# Substitutions in a nanobody modelled against a Synergistales cupin

The starting design was a 121-residue nanobody (VHH) that sat against strands and adjoining loops of its target, a Cupin 2 conserved barrel domain protein from Synergistales. All structures and effects on binding described here were computed, not measured.

Target sequence: MIVKATEQHKVKREALRGGVGSALFGYVVSPGEGREGSRFQMVARIEIEPGASIGYHAHESDEEIYIILSGEGIYNDNGIETRVRPGDTAIAFRGESHGIRNAGDDTLVFWAIIAA

Starting design: QVQLVESGGGLVQAGGSLRLSCTASGYSGIFNVMAWYRQAPGKERELVAAINNVLRTKYADSVKGRFTISRDNTKNTVSLQMDSLKPEDTAVYYCNAKQYKLFSWDKPDFWGQGTQVTVSS

Co-folded model of the target and the binder:
């Protein structure tokens, strides 16, 4: 299956996971609308403006990957904060917790993938 | 009440080793992050090393390859093995513990009283 960049389902989410501001989601796989039998629960391109964040949250029964495309952020890896840049990949495995904030001057753009 | 107590500081010659230890009491859980900071005279306090509850670590560039942080969650302890010590490592070393609140960026933390490390040339 191919989803063109212009065909992504755009949704703006406010204060996601207790974060600051909003995040723009471009869904390729929307939560609850995945293919039967697929382990992919969500695939989305996410845009976070300067000063905005996705709050620190747990993945109890799934796991999540962030792949940084552009901008710079601060990623919270189970409490350790580290700067992330384009090309970096961050993973929260099952049972782990994470969050991300845009502490830079440009839009932070990354892919997010949740697998069961 | 949470209390952090450091030990293992002292005087050592350049090229030598020290092991710092810190034990947390008055906390029934496992801290998200335990860390060591240091402050040299006339300088700001800086992160030396951190370790989270899944044993992932972060180091200051100036100590990478020479210092090793570890923790024992069953004893609420964090340790810093300091090898190949330099006069520039002379500082007061502080134990720190952080707990993030879920669905928040809020991270209350706790500090020890500090232990002196002096590296002579």
């Amino acid at each position: 299956m191919i989803v063109k960049a212009t065909e992504q389902h755009k949704v703006k989410r406010e204060a996601l996971r207790g974060g600051v501001g909003s995040a723009l989601f471009g869904y390729v796989v929307s939560p609850g609308e995945g293919r039967e039998g697929s382990r992919f629960q969500m695939v989305a391109r996410i845009e976070i403006e300067p000063g905005a964040s996705i709050g620190y949250h747990a993945h109890e029964s799934d796991e999540e990957i962030y792949i940084i495309l552009s901008g710079e952020g601060i990623y919270n890896d189970n409490g350790i904060e580290t700067r992330v840049r384009p090309g970096d990949t961050a993973i929260a495995f099952r049972g782990e917790s994470h969050g991300i904030r845009n502490a830079g001057d440009d839009t932070l753009v990354f892919w997010a993938i949740i697998a069961a | 009440q949470v209390q952090l107590v450091e030990s293992g500081g002292g005087l050592v010659q350049a090229g030598g080793s020290l092991r710092l230890s810190c034990t947390a009491s008055g906390y029934s859980g496992i801290f998200n992050v335990m860390a060591w900071y240091r402050q040299a005279p006339g300088k700001e306090r800086e992160l030396v090393a951190a370790i989270n509850n899944v044993l992932r670590t972060k180091y200051a560039d100036s100590v990478k390859g020479r210092f090793t942080i570890s923790r024992d969650n069953t004893k609420n302890t964090v340790s810093l093995q300091m090898d190949s010590l330099k006069p520039e490592d002379t500082a007061v070393y502080y134990c720190n513990a952080k707990q993030y609140k879920l669905f928040s960026w809020d991270k209350p933390d706790f500090w020890g009283q500090g232990t002196q490390v002096t590296v002579s040339s």

Numbering is sequential along each chain and follows no antibody scheme. Binder V33 in CDR1 and A50, N52 and K58 in CDR2 surrounded target I80, while binder R56 formed salt bridges with target D77 and E96. CDR3 covered the neighbouring surface, including target Y56, H57, N76 and E81. Each variant was built from and compared with the best design so far, termed the parent sequence.

## 1. N53D/Y100F

N53D/Y100F was predicted to make the nanobody a far looser binder than the parent sequence. Binder N53 had grazed target N78, while binder Y100 had rested against target Y56, N76 and G79 and hydrogen-bonded to E81. The variant added a negative charge and removed a hydroxyl, but it could not be placed reliably, and this comparison did not separate the substitutions.

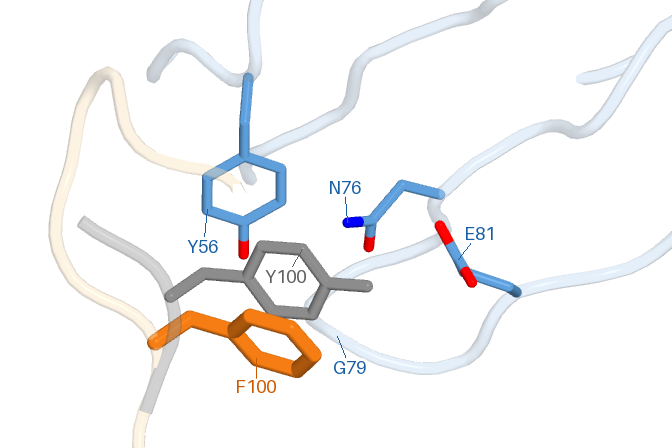
Y100F is shown with the old side chain in gray, the new one in orange and target Y56, N76, G79 and E81 in blue. In every panel, a dashed line is a polar contact in that particular model; the description keeps to bonds found in a majority of the models.

## 2. A50L

The A50L variant, modelled with the target, was seemingly a much weaker binder. The methyl group of binder A50 had lain against target I80. No dependable binding mode emerged with leucine, which may have been too bulky for this closely fitted spot.

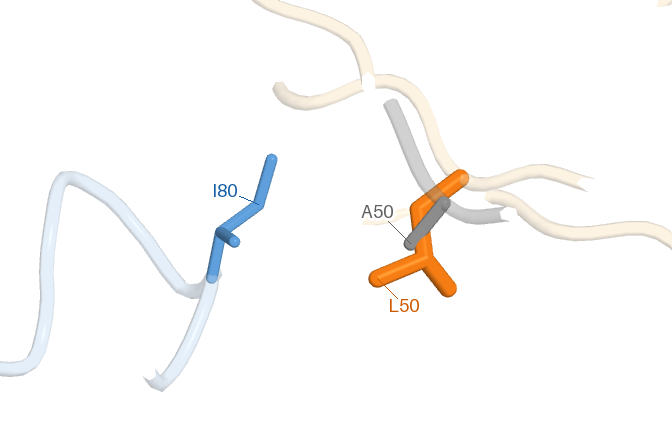
A50L is shown beside target I80.

## 3. N52K/N53Y

N52K/N53Y was a large predicted loss for binding. Binder N52 had hydrogen-bonded to the backbone of target D77 and contacted N78 and I80, whereas binder N53 was peripheral. A long lysine might not reproduce that short-range fit, but the variant's position was uncertain and the tyrosine could also have contributed.

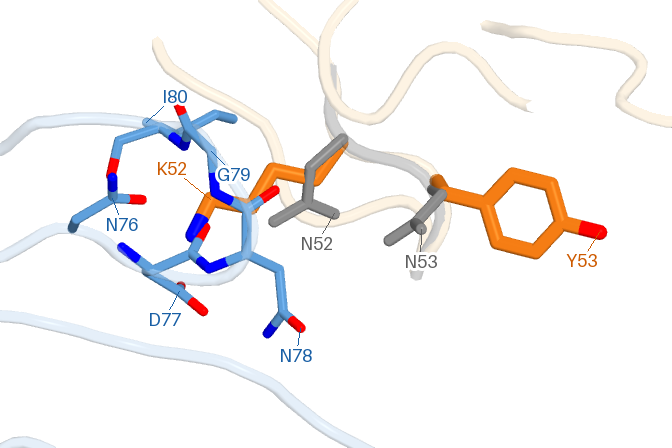
N52K/N53Y is overlaid on the parent pose near target D77, N78 and I80.

## 4. V54H/R56L

V54H/R56L was expected to weaken binding greatly. Binder V54 had leaned on target N78, and binder R56 had paired with target D77 and E96. Leucine cannot form salt bridges, a plausible cost, although the complex was poorly defined and the histidine's share was unknown.

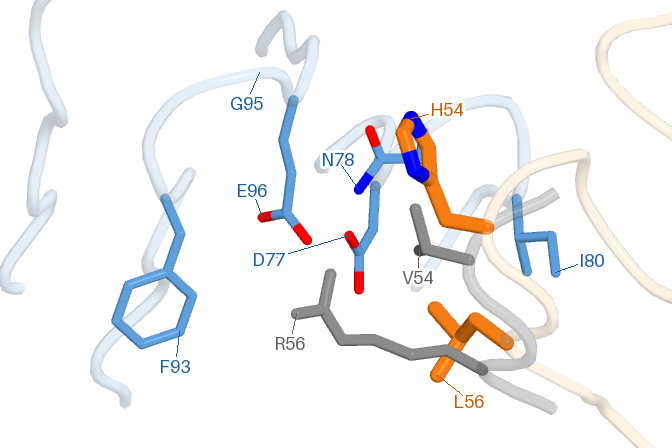
V54H/R56L is shown with target D77, N78, F93 and E96.

## 5. Y100F/S104I

Y100F/S104I likely made the nanobody a looser binder, according to the computation. Binder S104 in CDR3 had only brushed target R17, G18 and Y56, and binder Y100 had hydrogen-bonded to target E81. Both hydroxyls were removed and isoleucine added branched bulk, but the resulting contacts could not be established.

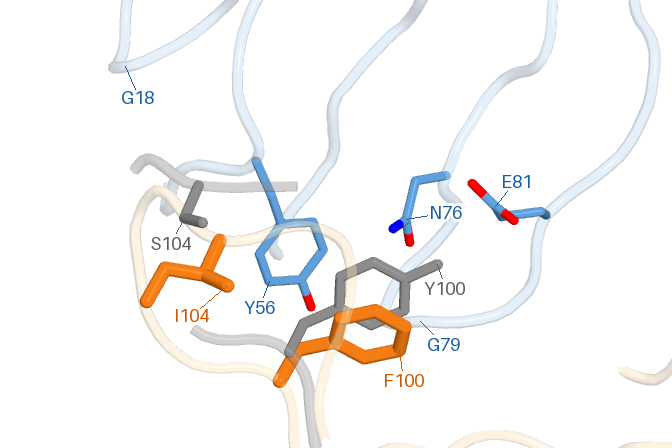
Y100F/S104I is shown with target G18, Y56, N76 and E81.

## 6. N52R/Y100N

In the modelled complex, N52R/Y100N appeared to be a far weaker binder. Arginine put a long, charged side chain where binder N52 had met the backbone of target D77, and asparagine removed the binder ring that had covered target Y56 and G79. Either could explain why no convincing arrangement was found.

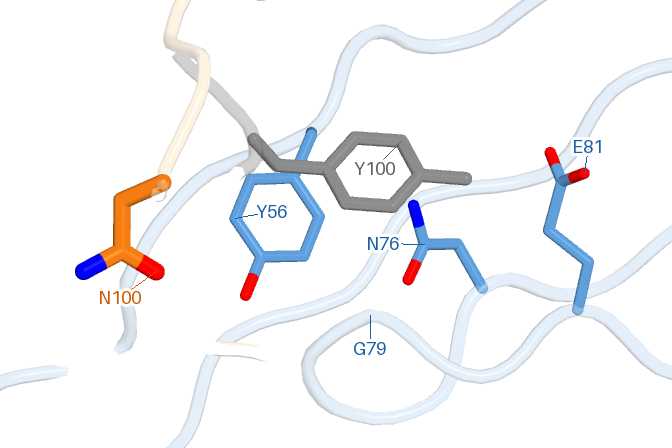
Y100N is overlaid on the parent pose near target Y56, N76, G79 and E81.

## 7. Y100R

Y100R was a large computed loss for binding. Arginine could in principle have paired with target E81, yet the variant had no well-defined position on the target. The flat ring of binder Y100 probably suited the surface of target Y56, N76 and G79 better than a flexible cation did.

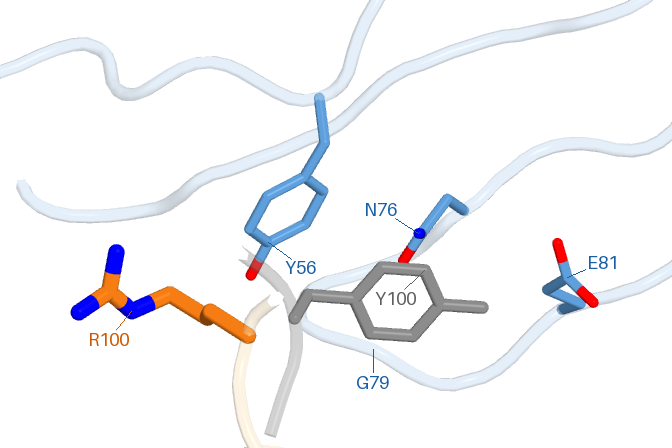
Y100R is superimposed on the parent pose beside target Y56, N76, G79 and E81.

## 8. N53R/S104Y

N53R/S104Y was expected to weaken binding sharply. Binder N53 had made only glancing contact with target N78, as had binder S104 with target R17, G18 and Y56. With both enlarged, the placement became unreliable, suggesting that light contact need not mean spare room.

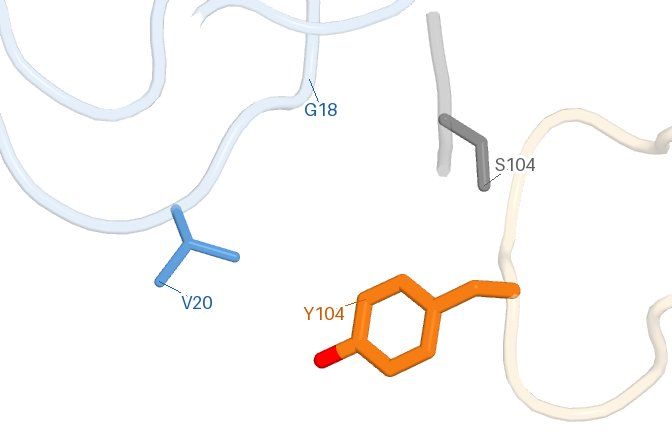
S104Y is overlaid on the parent pose near target G18 and V20.

## 9. V54R

V54R was predicted to give a looser binder than the parent sequence. The compact binder valine had sat against target N78. Although acidic target E96 lay nearby, arginine yielded no trustworthy complex, so a short nonpolar side chain may fit this loop better.

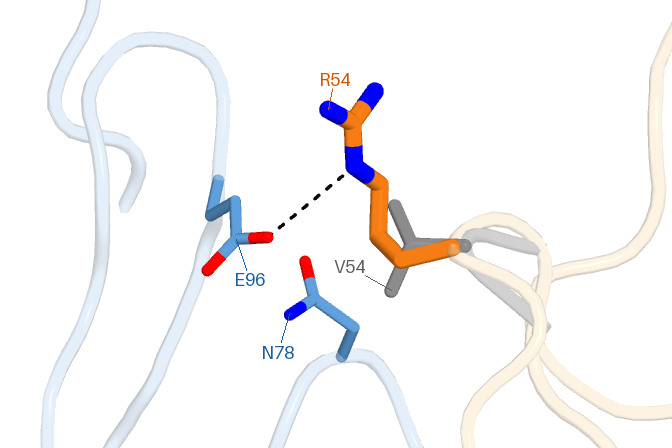
V54R is shown with target N78 and E96.

## 10. Y100F

The Y100F variant, as modelled, was seemingly no different as a binder. Phenylalanine kept the contacts with target Y56, N76 and G79 and lost the hydrogen bond to E81, implying that the ring mattered more than the hydroxyl. The losses in variants 1 and 5 therefore probably arose from N53D and S104I, alone or in combination with Y100F.

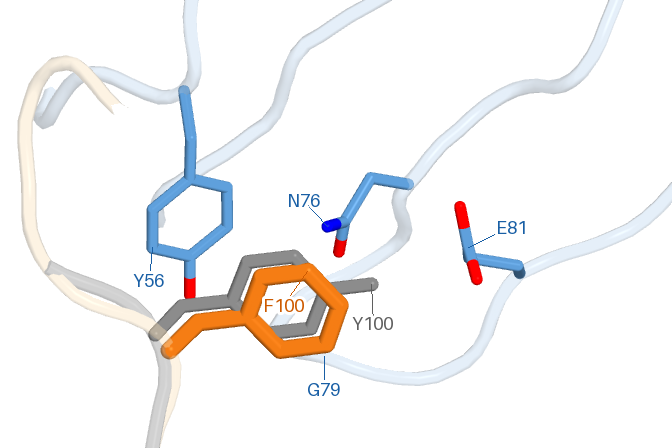
Y100F is shown among target Y56, N76, G79 and E81.

## 11. N52Q/F103A

N52Q/F103A was a large predicted loss for binding. Glutamine lengthened the binder amide that had reached the backbone of target D77, and alanine removed the binder ring that had lain against target R17 and H57. The new geometry was uncertain, and neither substitution could be singled out.

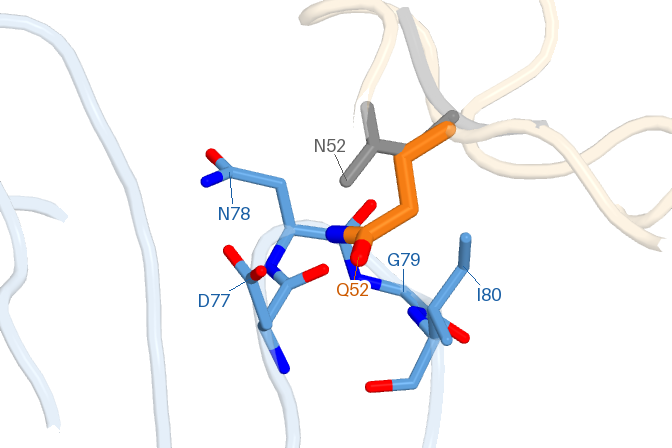
N52Q is overlaid on the parent pose near target D77, N78, G79 and I80.

## 12. I51P

I51P was expected to weaken binding severely. Binder I51 had scarcely reached target I80, so lost contact was an unlikely cause. Proline lacks an amide hydrogen and restricts the backbone, and it may have displaced binder A50 and N52, though no reliable structure was available to confirm this.

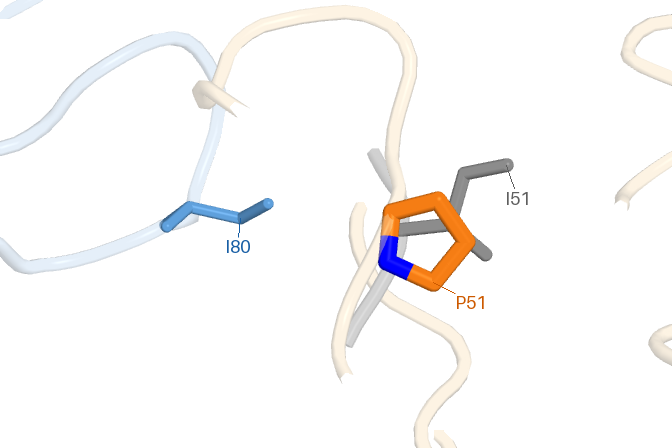
I51P is superimposed on the parent pose beside target I80.

## 13. K58F/Y100T

K58F/Y100T made the nanobody a far looser binder in the predictions. Binder K58 had run alongside target I80 and hydrogen-bonded to the backbone of E81, a bond that a phenylalanine side chain cannot make. Threonine also removed the ring at binder position 100. The complex was ill defined, and both changes may have mattered.

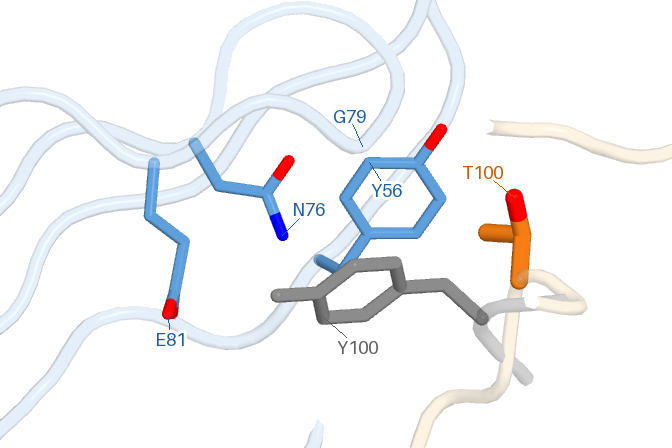
Y100T is overlaid on the parent pose near target Y56, N76, G79 and E81.

## 14. F103Y

The F103Y variant, modelled with the target, was seemingly a stronger binder. Tyrosine retained the contacts with target R17 and H57 and the main-chain hydrogen bond to Y56. Its hydroxyl may have suited these polar neighbours, but no new contact accounted for the gain. F103Y was carried into the parent sequence.

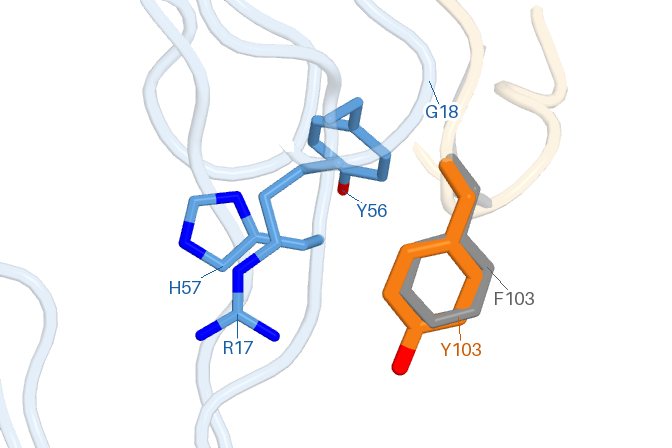
F103Y is shown with target R17, G18, Y56 and H57.

## 15. P108D/D109E

P108D/D109E was a predicted gain for binding. Neither CDR3 position touched the target consistently before or after, and binder K107 lost its salt bridge to target E81. The contacts thus did not explain the result, although a change in loop conformation was possible. Both substitutions were retained.

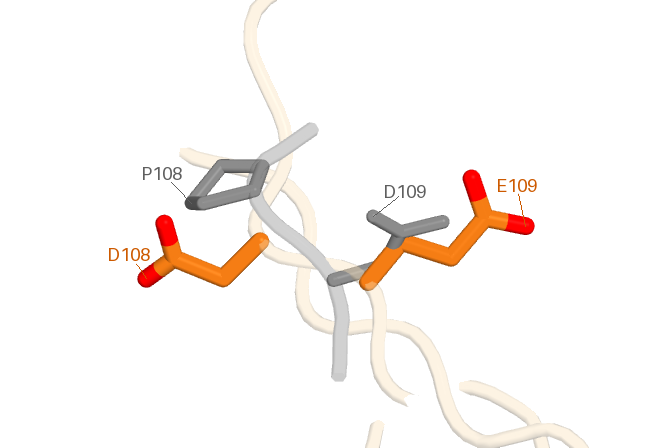
P108D/D109E is shown with no target residue close enough to draw.

## 16. R56E

R56E was expected to weaken binding. The salt bridges from binder R56 to target D77 and E96 were replaced by a carboxylate close to that of D77. Lost attraction and added repulsion were the likely causes, consistent with this acidic patch favoring a positive partner.

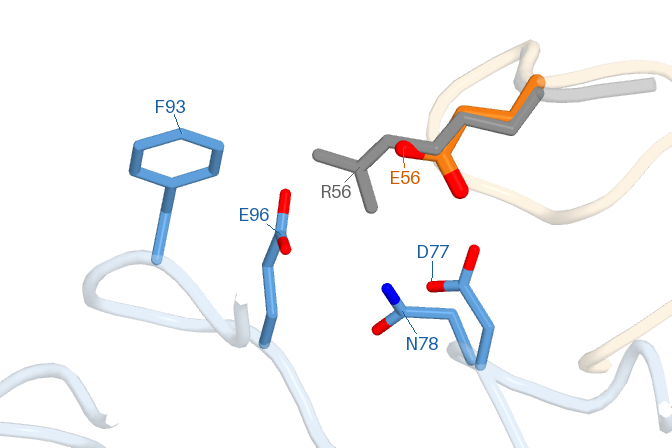
R56E is shown with target D77, N78, F93 and E96.

## 17. V33L/Y100F

V33L/Y100F was computed to give a looser binder than the parent sequence. Binder L33 still met target G79 and I80, while binder F100 kept target Y56 and G79 but lost all contact with E81. The earlier neutrality of Y100F pointed toward the larger leucine, although the hydroxyl might have mattered more in the altered CDR3.

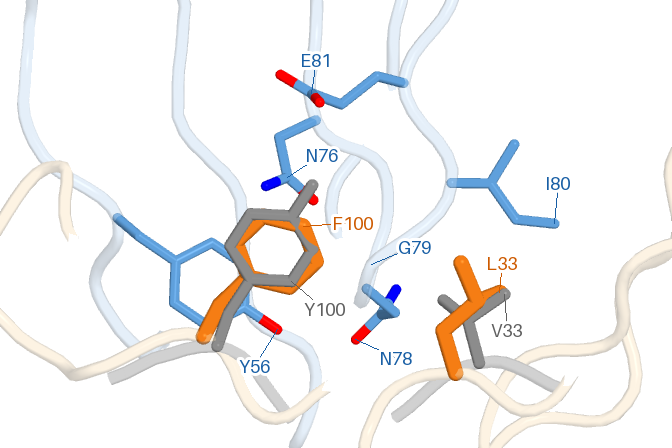
V33L/Y100F is shown with target Y56, G79, I80 and E81.

## 18. R56E/Y100E

When modelled, R56E/Y100E appeared to be a much weaker binder. It put negative charges at binder positions that had faced target D77, E96 and E81, and it removed an aromatic ring. No credible placement emerged. The loss exceeded that of R56E alone, suggesting an added cost from Y100E.

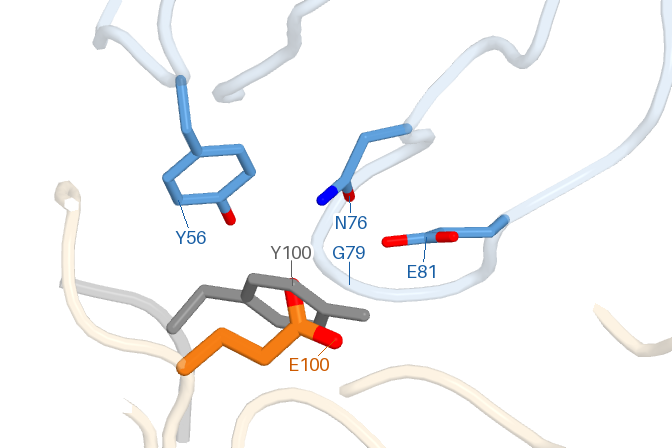
Y100E is overlaid on the parent pose near target Y56, N76, G79 and E81.

## 19. I51V/K107Y

I51V/K107Y was a computed gain for binding. Binder V51 grazed target I80 as isoleucine had, and binder position 107 had no persistent target contact before or after. Elsewhere, binder W105 gained contact with target I74, so the benefit may have been indirect and could not be assigned to either substitution. Both were kept.

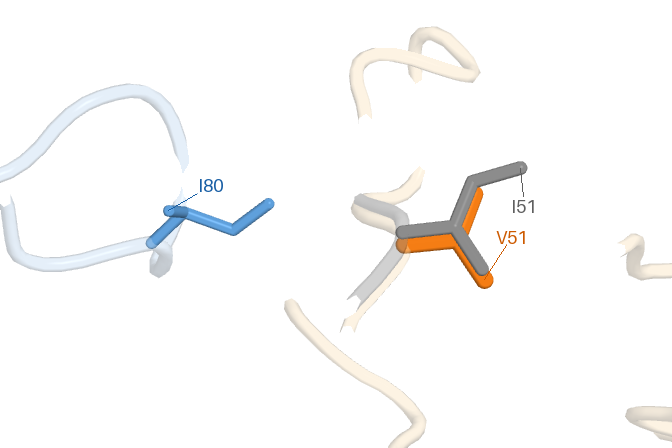
I51V is shown beside target I80.

## The final design and what the target favors

The best design was I51V/F103Y/K107Y/P108D/D109E. It was predicted to bind far better than the starting design, with moderate confidence in the modelled interface.

Final design: QVQLVESGGGLVQAGGSLRLSCTASGYSGIFNVMAWYRQAPGKERELVAAVNNVLRTKYADSVKGRFTISRDNTKNTVSLQMDSLKPEDTAVYYCNAKQYKLYSWDYDEFWGQGTQVTVSS

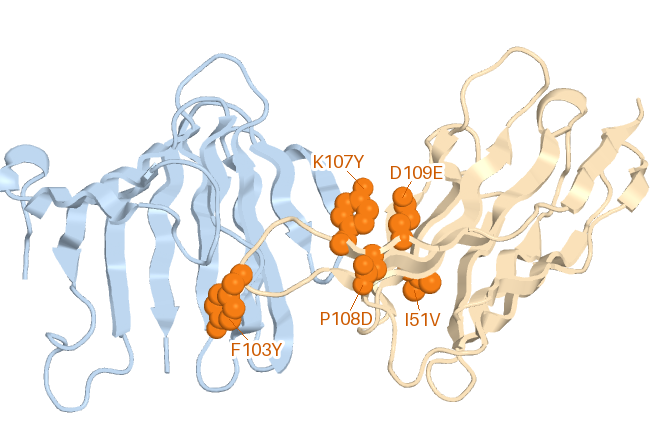
The final complex is shown with the target in pale blue, the binder in pale orange and the side chains that differ from the start as orange spheres.

Around target D77 to E81, the predictions favored compact residues at binder V33, A50 and V54, with N52 and K58 supplying hydrogen bonds to the target backbone. The evidence for binder positions 33, 52 and 58 came only from paired substitutions. A positive side chain at binder position 56 was favored opposite target D77 and E96.

In CDR3, the predictions favored an aromatic ring at binder position 100 and tyrosine at 103. Binder Y103 and S104 made main-chain hydrogen bonds with target Y56. Binder L102 lay against target Y56 and H57, and binder W105 spread over a surface including target I74, N76 and G99 to R101 while hydrogen-bonding to the backbone of I54; neither binder residue was varied.

The predictions disfavored extra bulk beside target I80, proline at binder position 51, acidic side chains facing the target's carboxylates, and loss of the ring at binder position 100. They favored preserving the central contacts while making conservative substitutions or changing the part of CDR3 that lay clear of the target.